# Mutating a nanobody against a bacterial nucleoside 2-deoxyribosyltransferase

The target is a bacterial nucleoside 2-deoxyribosyltransferase: MAKNKVIYLSGPIMDEHLGEARAWREKAKELLRGEFKLLDPMRRKFEDHQVDSSNEIVEFDLQDIRDADIILVNYNKPSIGTSMEVFYAAHNLGKFVVAFSPFEFKDCSPWMVRYCTKILPSLESSCSYIINHFSSDIDRYE

The starting binder is a nanobody: QVQLVESGGGLVQVGGSLRLSCVVSGSVFRLNLMGWYRQAPGKRREMVADILFTGITSYAGSVKGRFTISRDNAKKTSYLQMNNVKPEDTGVYYCRLLTKGDYWGQGTQVTVSS

Predicted structure:
Amino acid sequence: MAKNKVIYLSGPIMDEHLGEARAWREKAKELLRGEFKLLDPMRRKFEDHQVDSSNEIVEFDLQDIRDADIILVNYNKPSIGTSMEVFYAAHNLGKFVVAFSPFEFKDCSPWMVRYCTKILPSLESSCSYIINHFSSDIDRYE
Amino acid sequence: QVQLVESGGGLVQVGGSLRLSCVVSGSVFRLNLMGWYRQAPGKRREMVADILFTGITSYAGSVKGRFTISRDNAKKTSYLQMNNVKPEDTGVYYCRLLTKGDYWGQGTQVTVSS
Repeated sequence: MAKNKVIYLSGPIMDEHLGEARAWREKAKELLRGEFKLLDPMRRKFEDHQVDSSNEIVEFDLQDIRDADIILVNYNKPSIGTSMEVFYAAHNLGKFVVAFSPFEFKDCSPWMVRYCTKILPSLESSCSYIINHFSSDIDRYE
Repeated sequence: QVQLVESGGGLVQVGGSLRLSCVVSGSVFRLNLMGWYRQAPGKRREMVADILFTGITSYAGSVKGRFTISRDNAKKTSYLQMNNVKPEDTGVYYCRLLTKGDYWGQGTQVTVSS
């Protein structure tokens, strides 16, 4: 029986922008539903005093990355945390990293070019790429 | 340029074993995902097994416990050890490298006979 690939949803999670952070992740869940297991770091409660240690938050996220096969990265806005997650996933663990970004390829940081396996222009194109390349059924190459 | 060359296919009796190899030649930054797929006549190509750069493996349910994928990063090679083969394992077996590009071998025939 085939095991579903696991996708970690990497991207900024800022208190003042939680709606944006949640919205794209909910859309990703809709687009990828049925074929993949998704690890959404926002599933953990970060309400007052439940998880209030930077070390614990980071360790939970790093464990999700270790458990994932594919890292889907929202790179619409620069983020120190997201960049560290990409480095860890790609450099240390050899994970498959798919990032979406508004910047053209030539304008991306050399670090992102090196460590993102694919850089695509939108969430929708990134999900389509993942579906097309990690499906358990692939038509004969023509 | 990047080329994938399979070897080890052929005729094998039901219950027998066969080992497939796939060597990657050419320059690639990283051998992110190496895999084996198969296609029986009149059927779609299906995943058999894959293995990430770090050695983490996944298997199709129909082969789990019977087939083992492995890789040798220094030799840029993946292996598919096929044990206890069944008639339904008959088909063309393709190796795959998915990295910044998506590369496939030419395929090697495996035929399981009674």

Residues are numbered sequentially along each chain, not by an antibody scheme. All structures and outcomes here are computed predictions, not measurements.

The site combines a hydrophobic patch, formed by target F96 on a strand and F134 on a helix, with the charged loop residues K5 and D69. It extends to target V113 through K118, where a helix gives way to a loop and a strand. All three of the binder's CDR loops take part, along with some framework residues.

## D50N and I56V

Together, these CDR2 mutations are predicted to be very harmful. Binder D50 forms a salt bridge with target K5, while binder I56 only grazes target K95. Asparagine keeps aspartate's shape without its charge, a plausible cause, but the mutant has no reliable pose and the two effects cannot be separated.

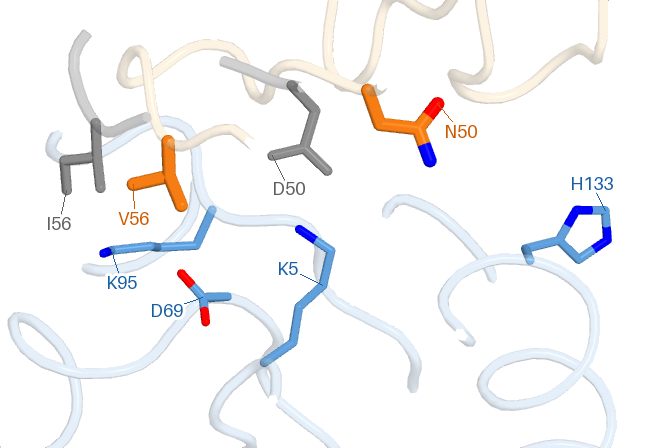
D50N and I56V with target K5, D69, K95 and H133, showing old side chains in gray, new ones in orange and target residues in blue. Throughout, dashed lines are the polar contacts of just the one model drawn; the description keeps to bonds found in a majority of the models.

## F53L and K100Y

This pair is predicted to be harmful. Binder F53, in CDR2, rests against target G94. Binder K100, in CDR3, hydrogen-bonds to the backbone of target V113 and C116 and lies along T117. Tyrosine lacks the flexible, charged tip that suits backbone carbonyls, though the mutant's pose is too uncertain to show what is lost.

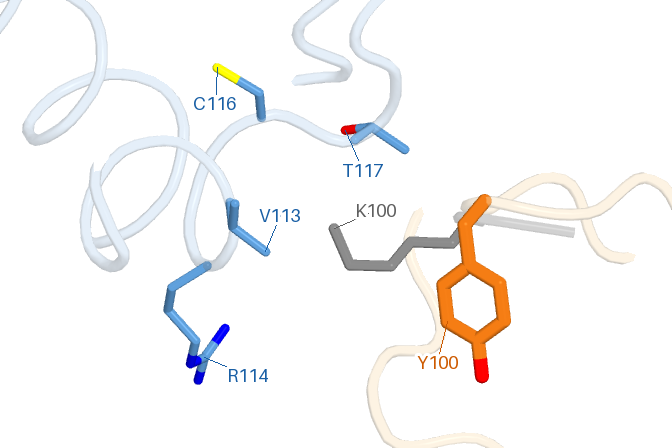
K100Y with target V113, R114, C116 and T117.

## R30Y and I56W

The prediction for R30Y in CDR1 with I56W in CDR2 is harmful. Binder R30 only brushes target A90, H91 and G94, and I56 is similarly peripheral. Bulky rings may fit poorly here, but these faint contacts do not explain the result, and no dependable pose emerges.

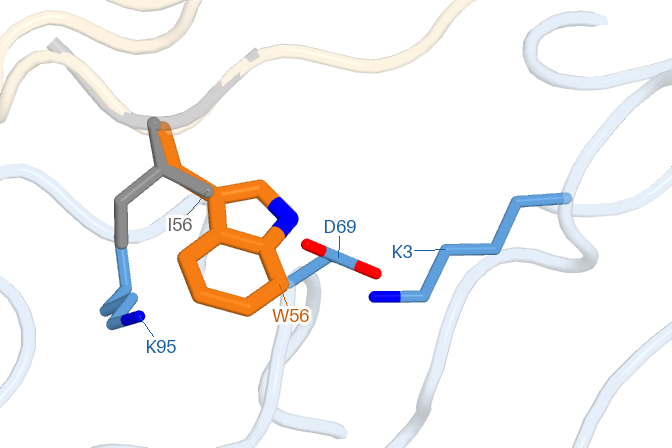
I56W laid onto the earlier design's pose, with target K3, D69 and K95.

## D50W and L52K

Combining these CDR2 mutations is predicted to be severely harmful. Tryptophan cannot reproduce binder D50's salt bridge with target K5. Binder L52 sits against target D69, and although a lysine could pair with that acid, it would also bring positive charge near K5. Both ideas are inferences, since the mutant cannot be placed with confidence.

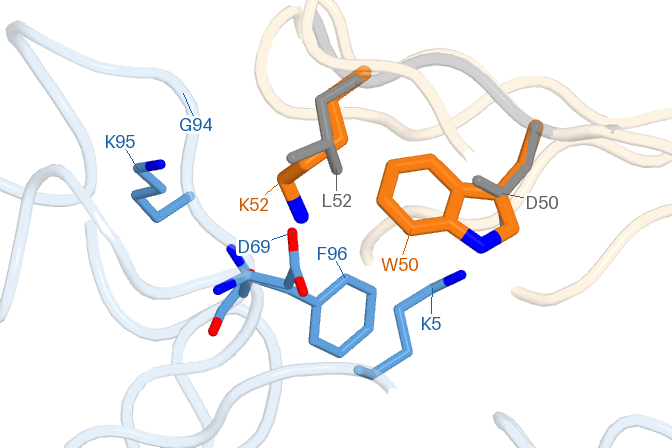
L52K and D50W laid onto the earlier design's pose, with target K5, D69, G94, K95 and F96.

## S58D and L98R

S58D in CDR2 with L98R in CDR3 is predicted to do great harm. Binder S58 has only slight contact with target K5, whereas binder L98 nestles among target F96, H133 and F134. Burying arginine's charge among those rings is probably costly, although the pose is unresolved and S58D may contribute.

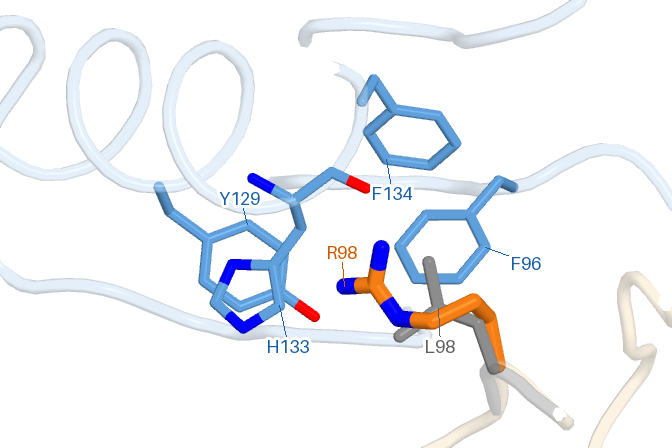
L98R laid onto the earlier design's pose, with target F96, Y129, H133 and F134.

## F53L

Alone, F53L is predicted to be harmless, performing about as well as the best design so far, and it is not carried forward. Leucine covers target G94 as phenylalanine does, so the ring appears dispensable. A few contacts appear elsewhere without a net gain. This points to K100Y as the likely problem in the earlier pair.

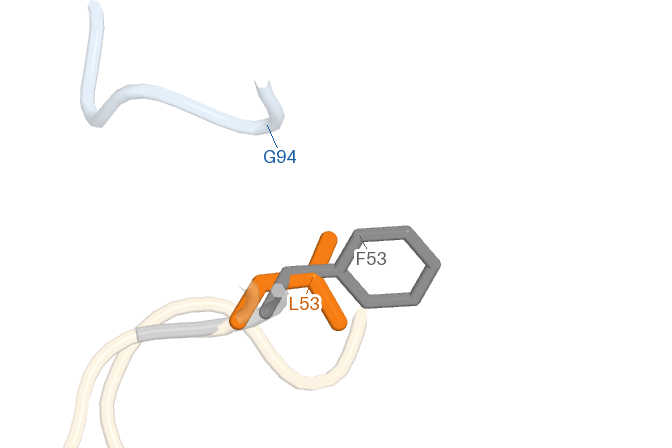
F53L with target G94.

## D50Y and K100D

These mutations together are predicted to be strongly harmful. Tyrosine removes the charge that pairs binder position 50 with target K5. Aspartate at binder position 100 cannot donate hydrogen bonds to the backbone of target V113 and C116. Either could account for the result, and the mutant yields no trustworthy pose.

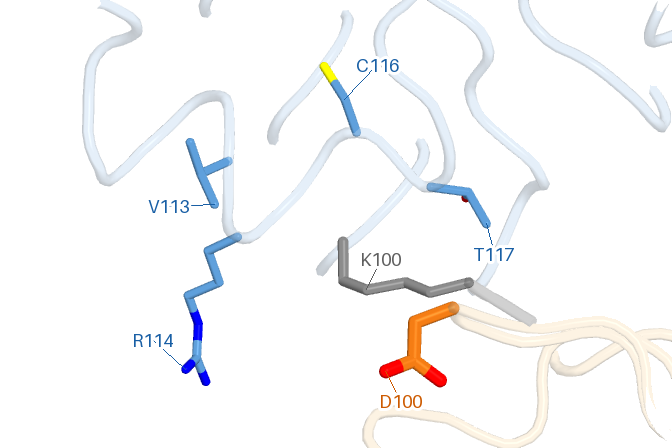
K100D laid onto the earlier design's pose, with target V113, R114, C116 and T117.

## T99S and K100Q

A large harmful effect is predicted for this CDR3 pair. Binder T99 only skims target F96, T117 and Y129. Glutamine can donate hydrogen bonds, but it is neutral and shorter than binder K100, so it may hold the target backbone less well. The pose is uncertain, and neither mutation is isolated.

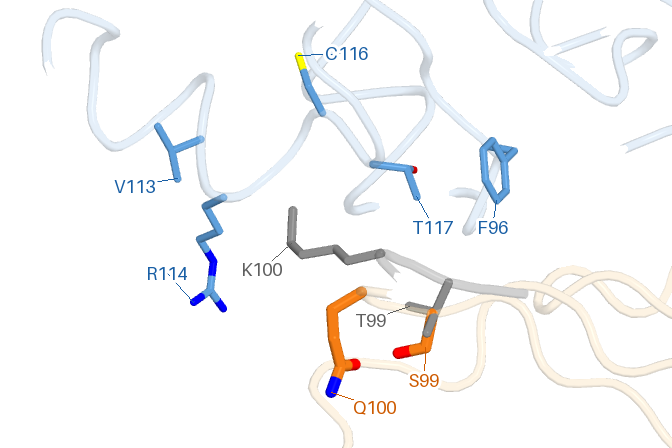
K100Q and T99S laid onto the earlier design's pose, with target F96, V113, R114, C116 and T117.

## D50V

By itself, D50V is predicted to be very harmful. Valine offers target K5 no charge partner, and the mutant has no reliable pose. This isolates binder position 50. Since mutants carrying asparagine, tryptophan or tyrosine there also fare badly, loss of the salt bridge is the simplest shared explanation.

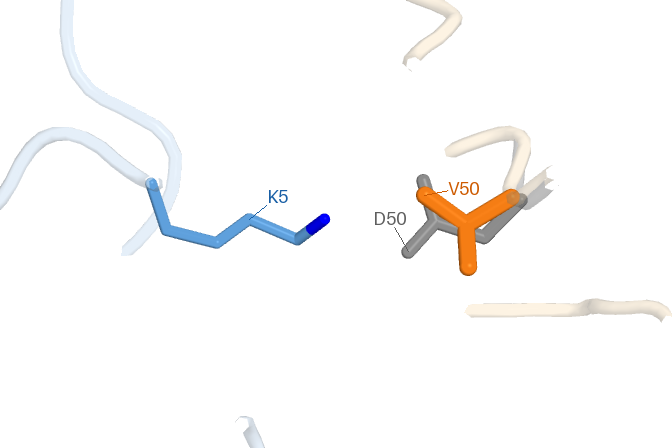
D50V laid onto the earlier design's pose, with target K5.

## Y59R and K100V

Y59R in CDR2 with K100V is predicted to be highly harmful. Binder Y59 lightly touches target M1, A2 and K3. Valine has neither the reach nor the amine that binder K100 uses on the target backbone. That makes K100V the likelier cause, though no clear pose supports the inference.

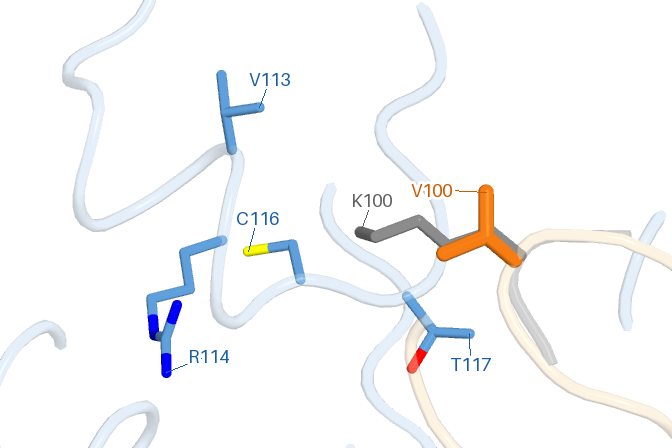
K100V laid onto the earlier design's pose, with target V113, R114, C116 and T117.

## K100L

The single mutation K100L is predicted to do severe harm. Leucine could mimic the hydrocarbon stretch of lysine that lies along target T117, but not its hydrogen bonds to V113 and C116. The pose is again unresolved. Taken with the other replacements, this suggests that the position needs a positive donor on a long arm.

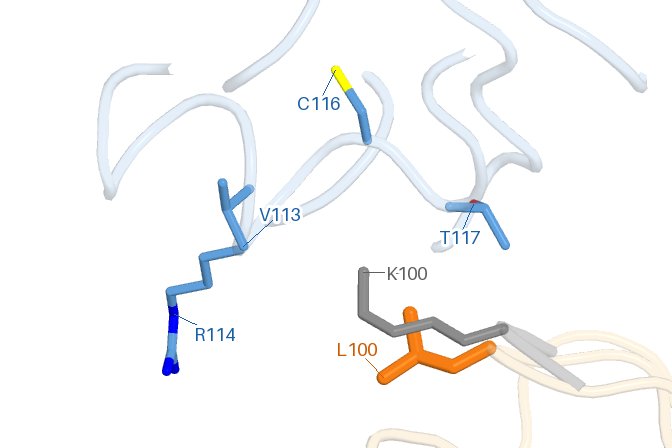
K100L laid onto the earlier design's pose, with target V113, R114, C116 and T117.

## I56S

I56S is predicted to be very helpful, and this mutant becomes the best design so far. Where isoleucine grazes target K95, serine lightly touches D69, and binder T54 now settles against K95. A small polar residue may suit this charged edge better than a hydrophobic one, although such modest contact changes do not fully explain so large a gain.

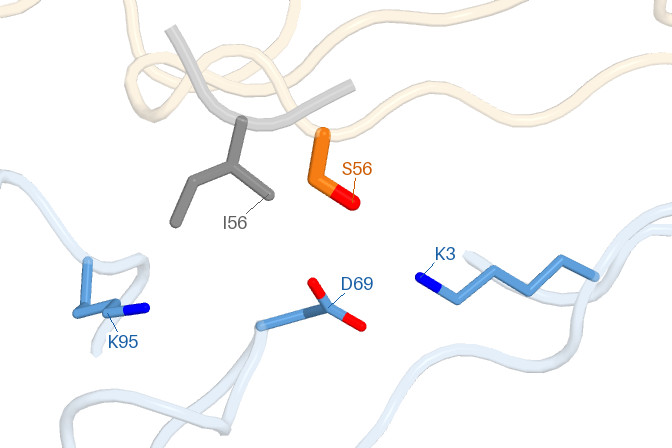
I56S with target K3, D69 and K95.

## L52F and F53L

Added to I56S, this pair is predicted to be helpful, and both mutations are carried forward. Binder L52 contacts target D69, while the larger F52 also reaches K5, I70 and F134. Binder L53 stays on target G94. Elsewhere, binder S56 gains a hydrogen bond to target D69, while binder R44 loses its salt bridge with D139 and binder S58 its hydrogen bond to K5. Because F53L alone is neutral in the starting design, the broader packing of F52 is the likelier source of the gain.

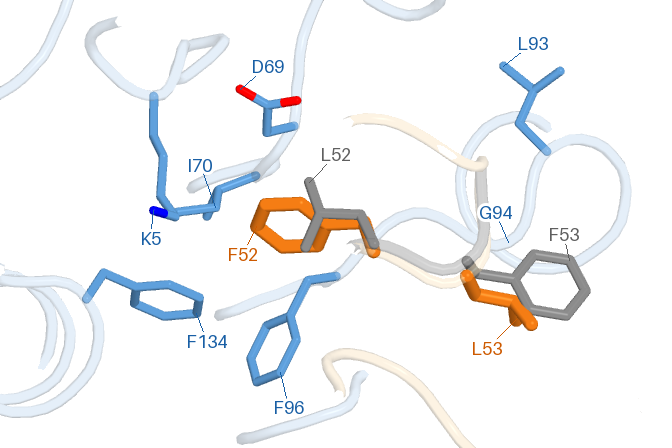
L52F and F53L with target K5, D69, I70, L93, G94, F96 and F134.

## R30L and Y59D

Against the best design so far, these mutations are predicted to be harmful. Binder R30 by now hydrogen-bonds to the backbone of target A90, though it lies near the like charge of R114. Leucine removes that repulsion but makes no lasting target contact. Binder D59 only brushes target A2, and binder D102 loses contact with target H133. The hydrogen bond may be worth more than the repulsion costs, but Y59D could share the blame.

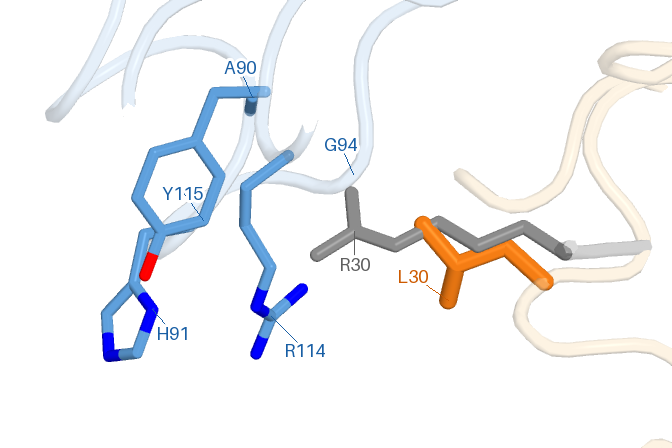
R30L with target A90, H91, G94, R114 and Y115.

## N32L and L33F

This CDR1 pair is predicted to be helpful and joins the best design so far. Binder N32 touches target F96, and leucine extends that contact to T117. Binder L33 touches target F134, and phenylalanine adds K5 and F96. Both plausibly cover the hydrophobic patch more fully, though neither is tested alone. Binder S58 also regains its hydrogen bond to target K5, while binder M47 loses a backbone hydrogen bond with target S136.

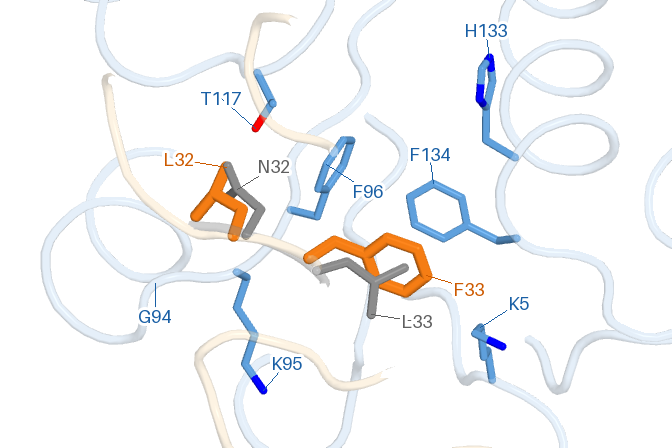
N32L and L33F with target K5, G94, K95, F96, T117, H133 and F134.

## F33L and K100L

Reverting binder position 33 while introducing K100L is predicted to be very harmful, so neither mutation is kept. Binder L33 retains target F134 but gives up K5 and F96. Binder L100 still lies against target T117 but loses lysine's hydrogen bonds, which now go to the backbone of V113 and R114. This supports the idea that packing alone cannot replace K100, though the reversion may add to the harm.

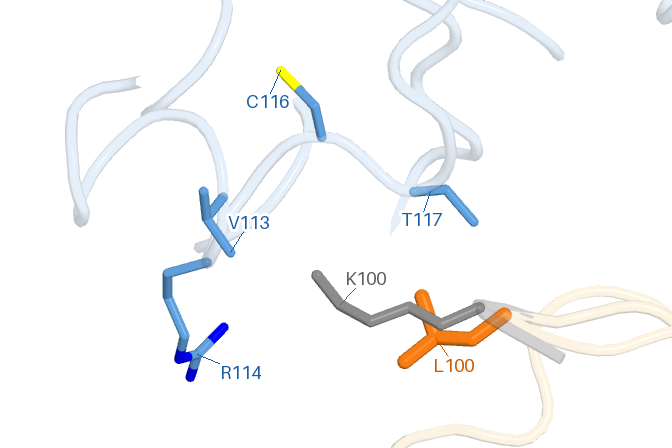
K100L with target V113, R114, C116 and T117.

## The resulting design

The best design overall carries N32L, L33F, L52F, F53L and I56S. It is predicted to be far better than the start, with a confidently modelled interface.

Its sequence is: QVQLVESGGGLVQVGGSLRLSCVVSGSVFRLLFMGWYRQAPGKRREMVADIFLTGSTSYAGSVKGRFTISRDNAKKTSYLQMNNVKPEDTGVYYCRLLTKGDYWGQGTQVTVSS

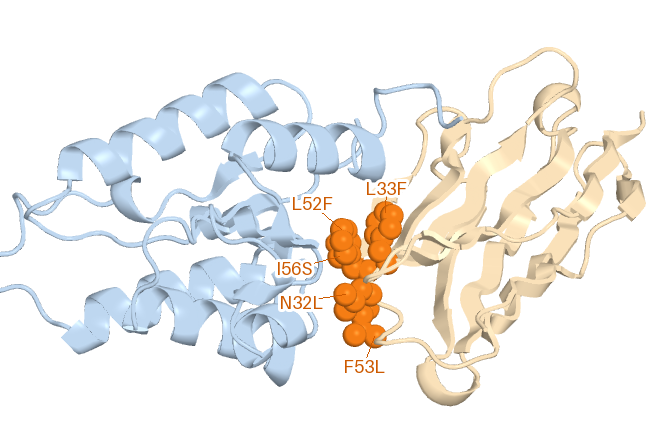
The whole final complex, with the target in pale blue, the binder in pale orange and side chains that differ from the start as orange spheres.

## What this target wants from a binder

The predictions favor two charged anchors: binder D50, paired with target K5, and binder K100, donating hydrogen bonds to the backbone around target V113. Every mutant that replaces either is predicted to be worse, and single mutations support each.

Between the anchors, they favor hydrophobic coverage of target F96 and F134, with leucine at binder positions 32 and 98 and phenylalanine at 33 and 52. This evidence comes from paired mutations, so the individual contributions are less certain.

At the edge, small polar S56 suits target D69, and either leucine or phenylalanine at binder position 53 covers target G94. Binder R30, which bonds to the backbone of target A90, appears worth keeping.

The predictions argue most firmly against neutralizing or reversing the anchors' charges. More tentatively, they disfavor positive charge at binder positions 52 and 98 and a bulky hydrophobic residue at 56.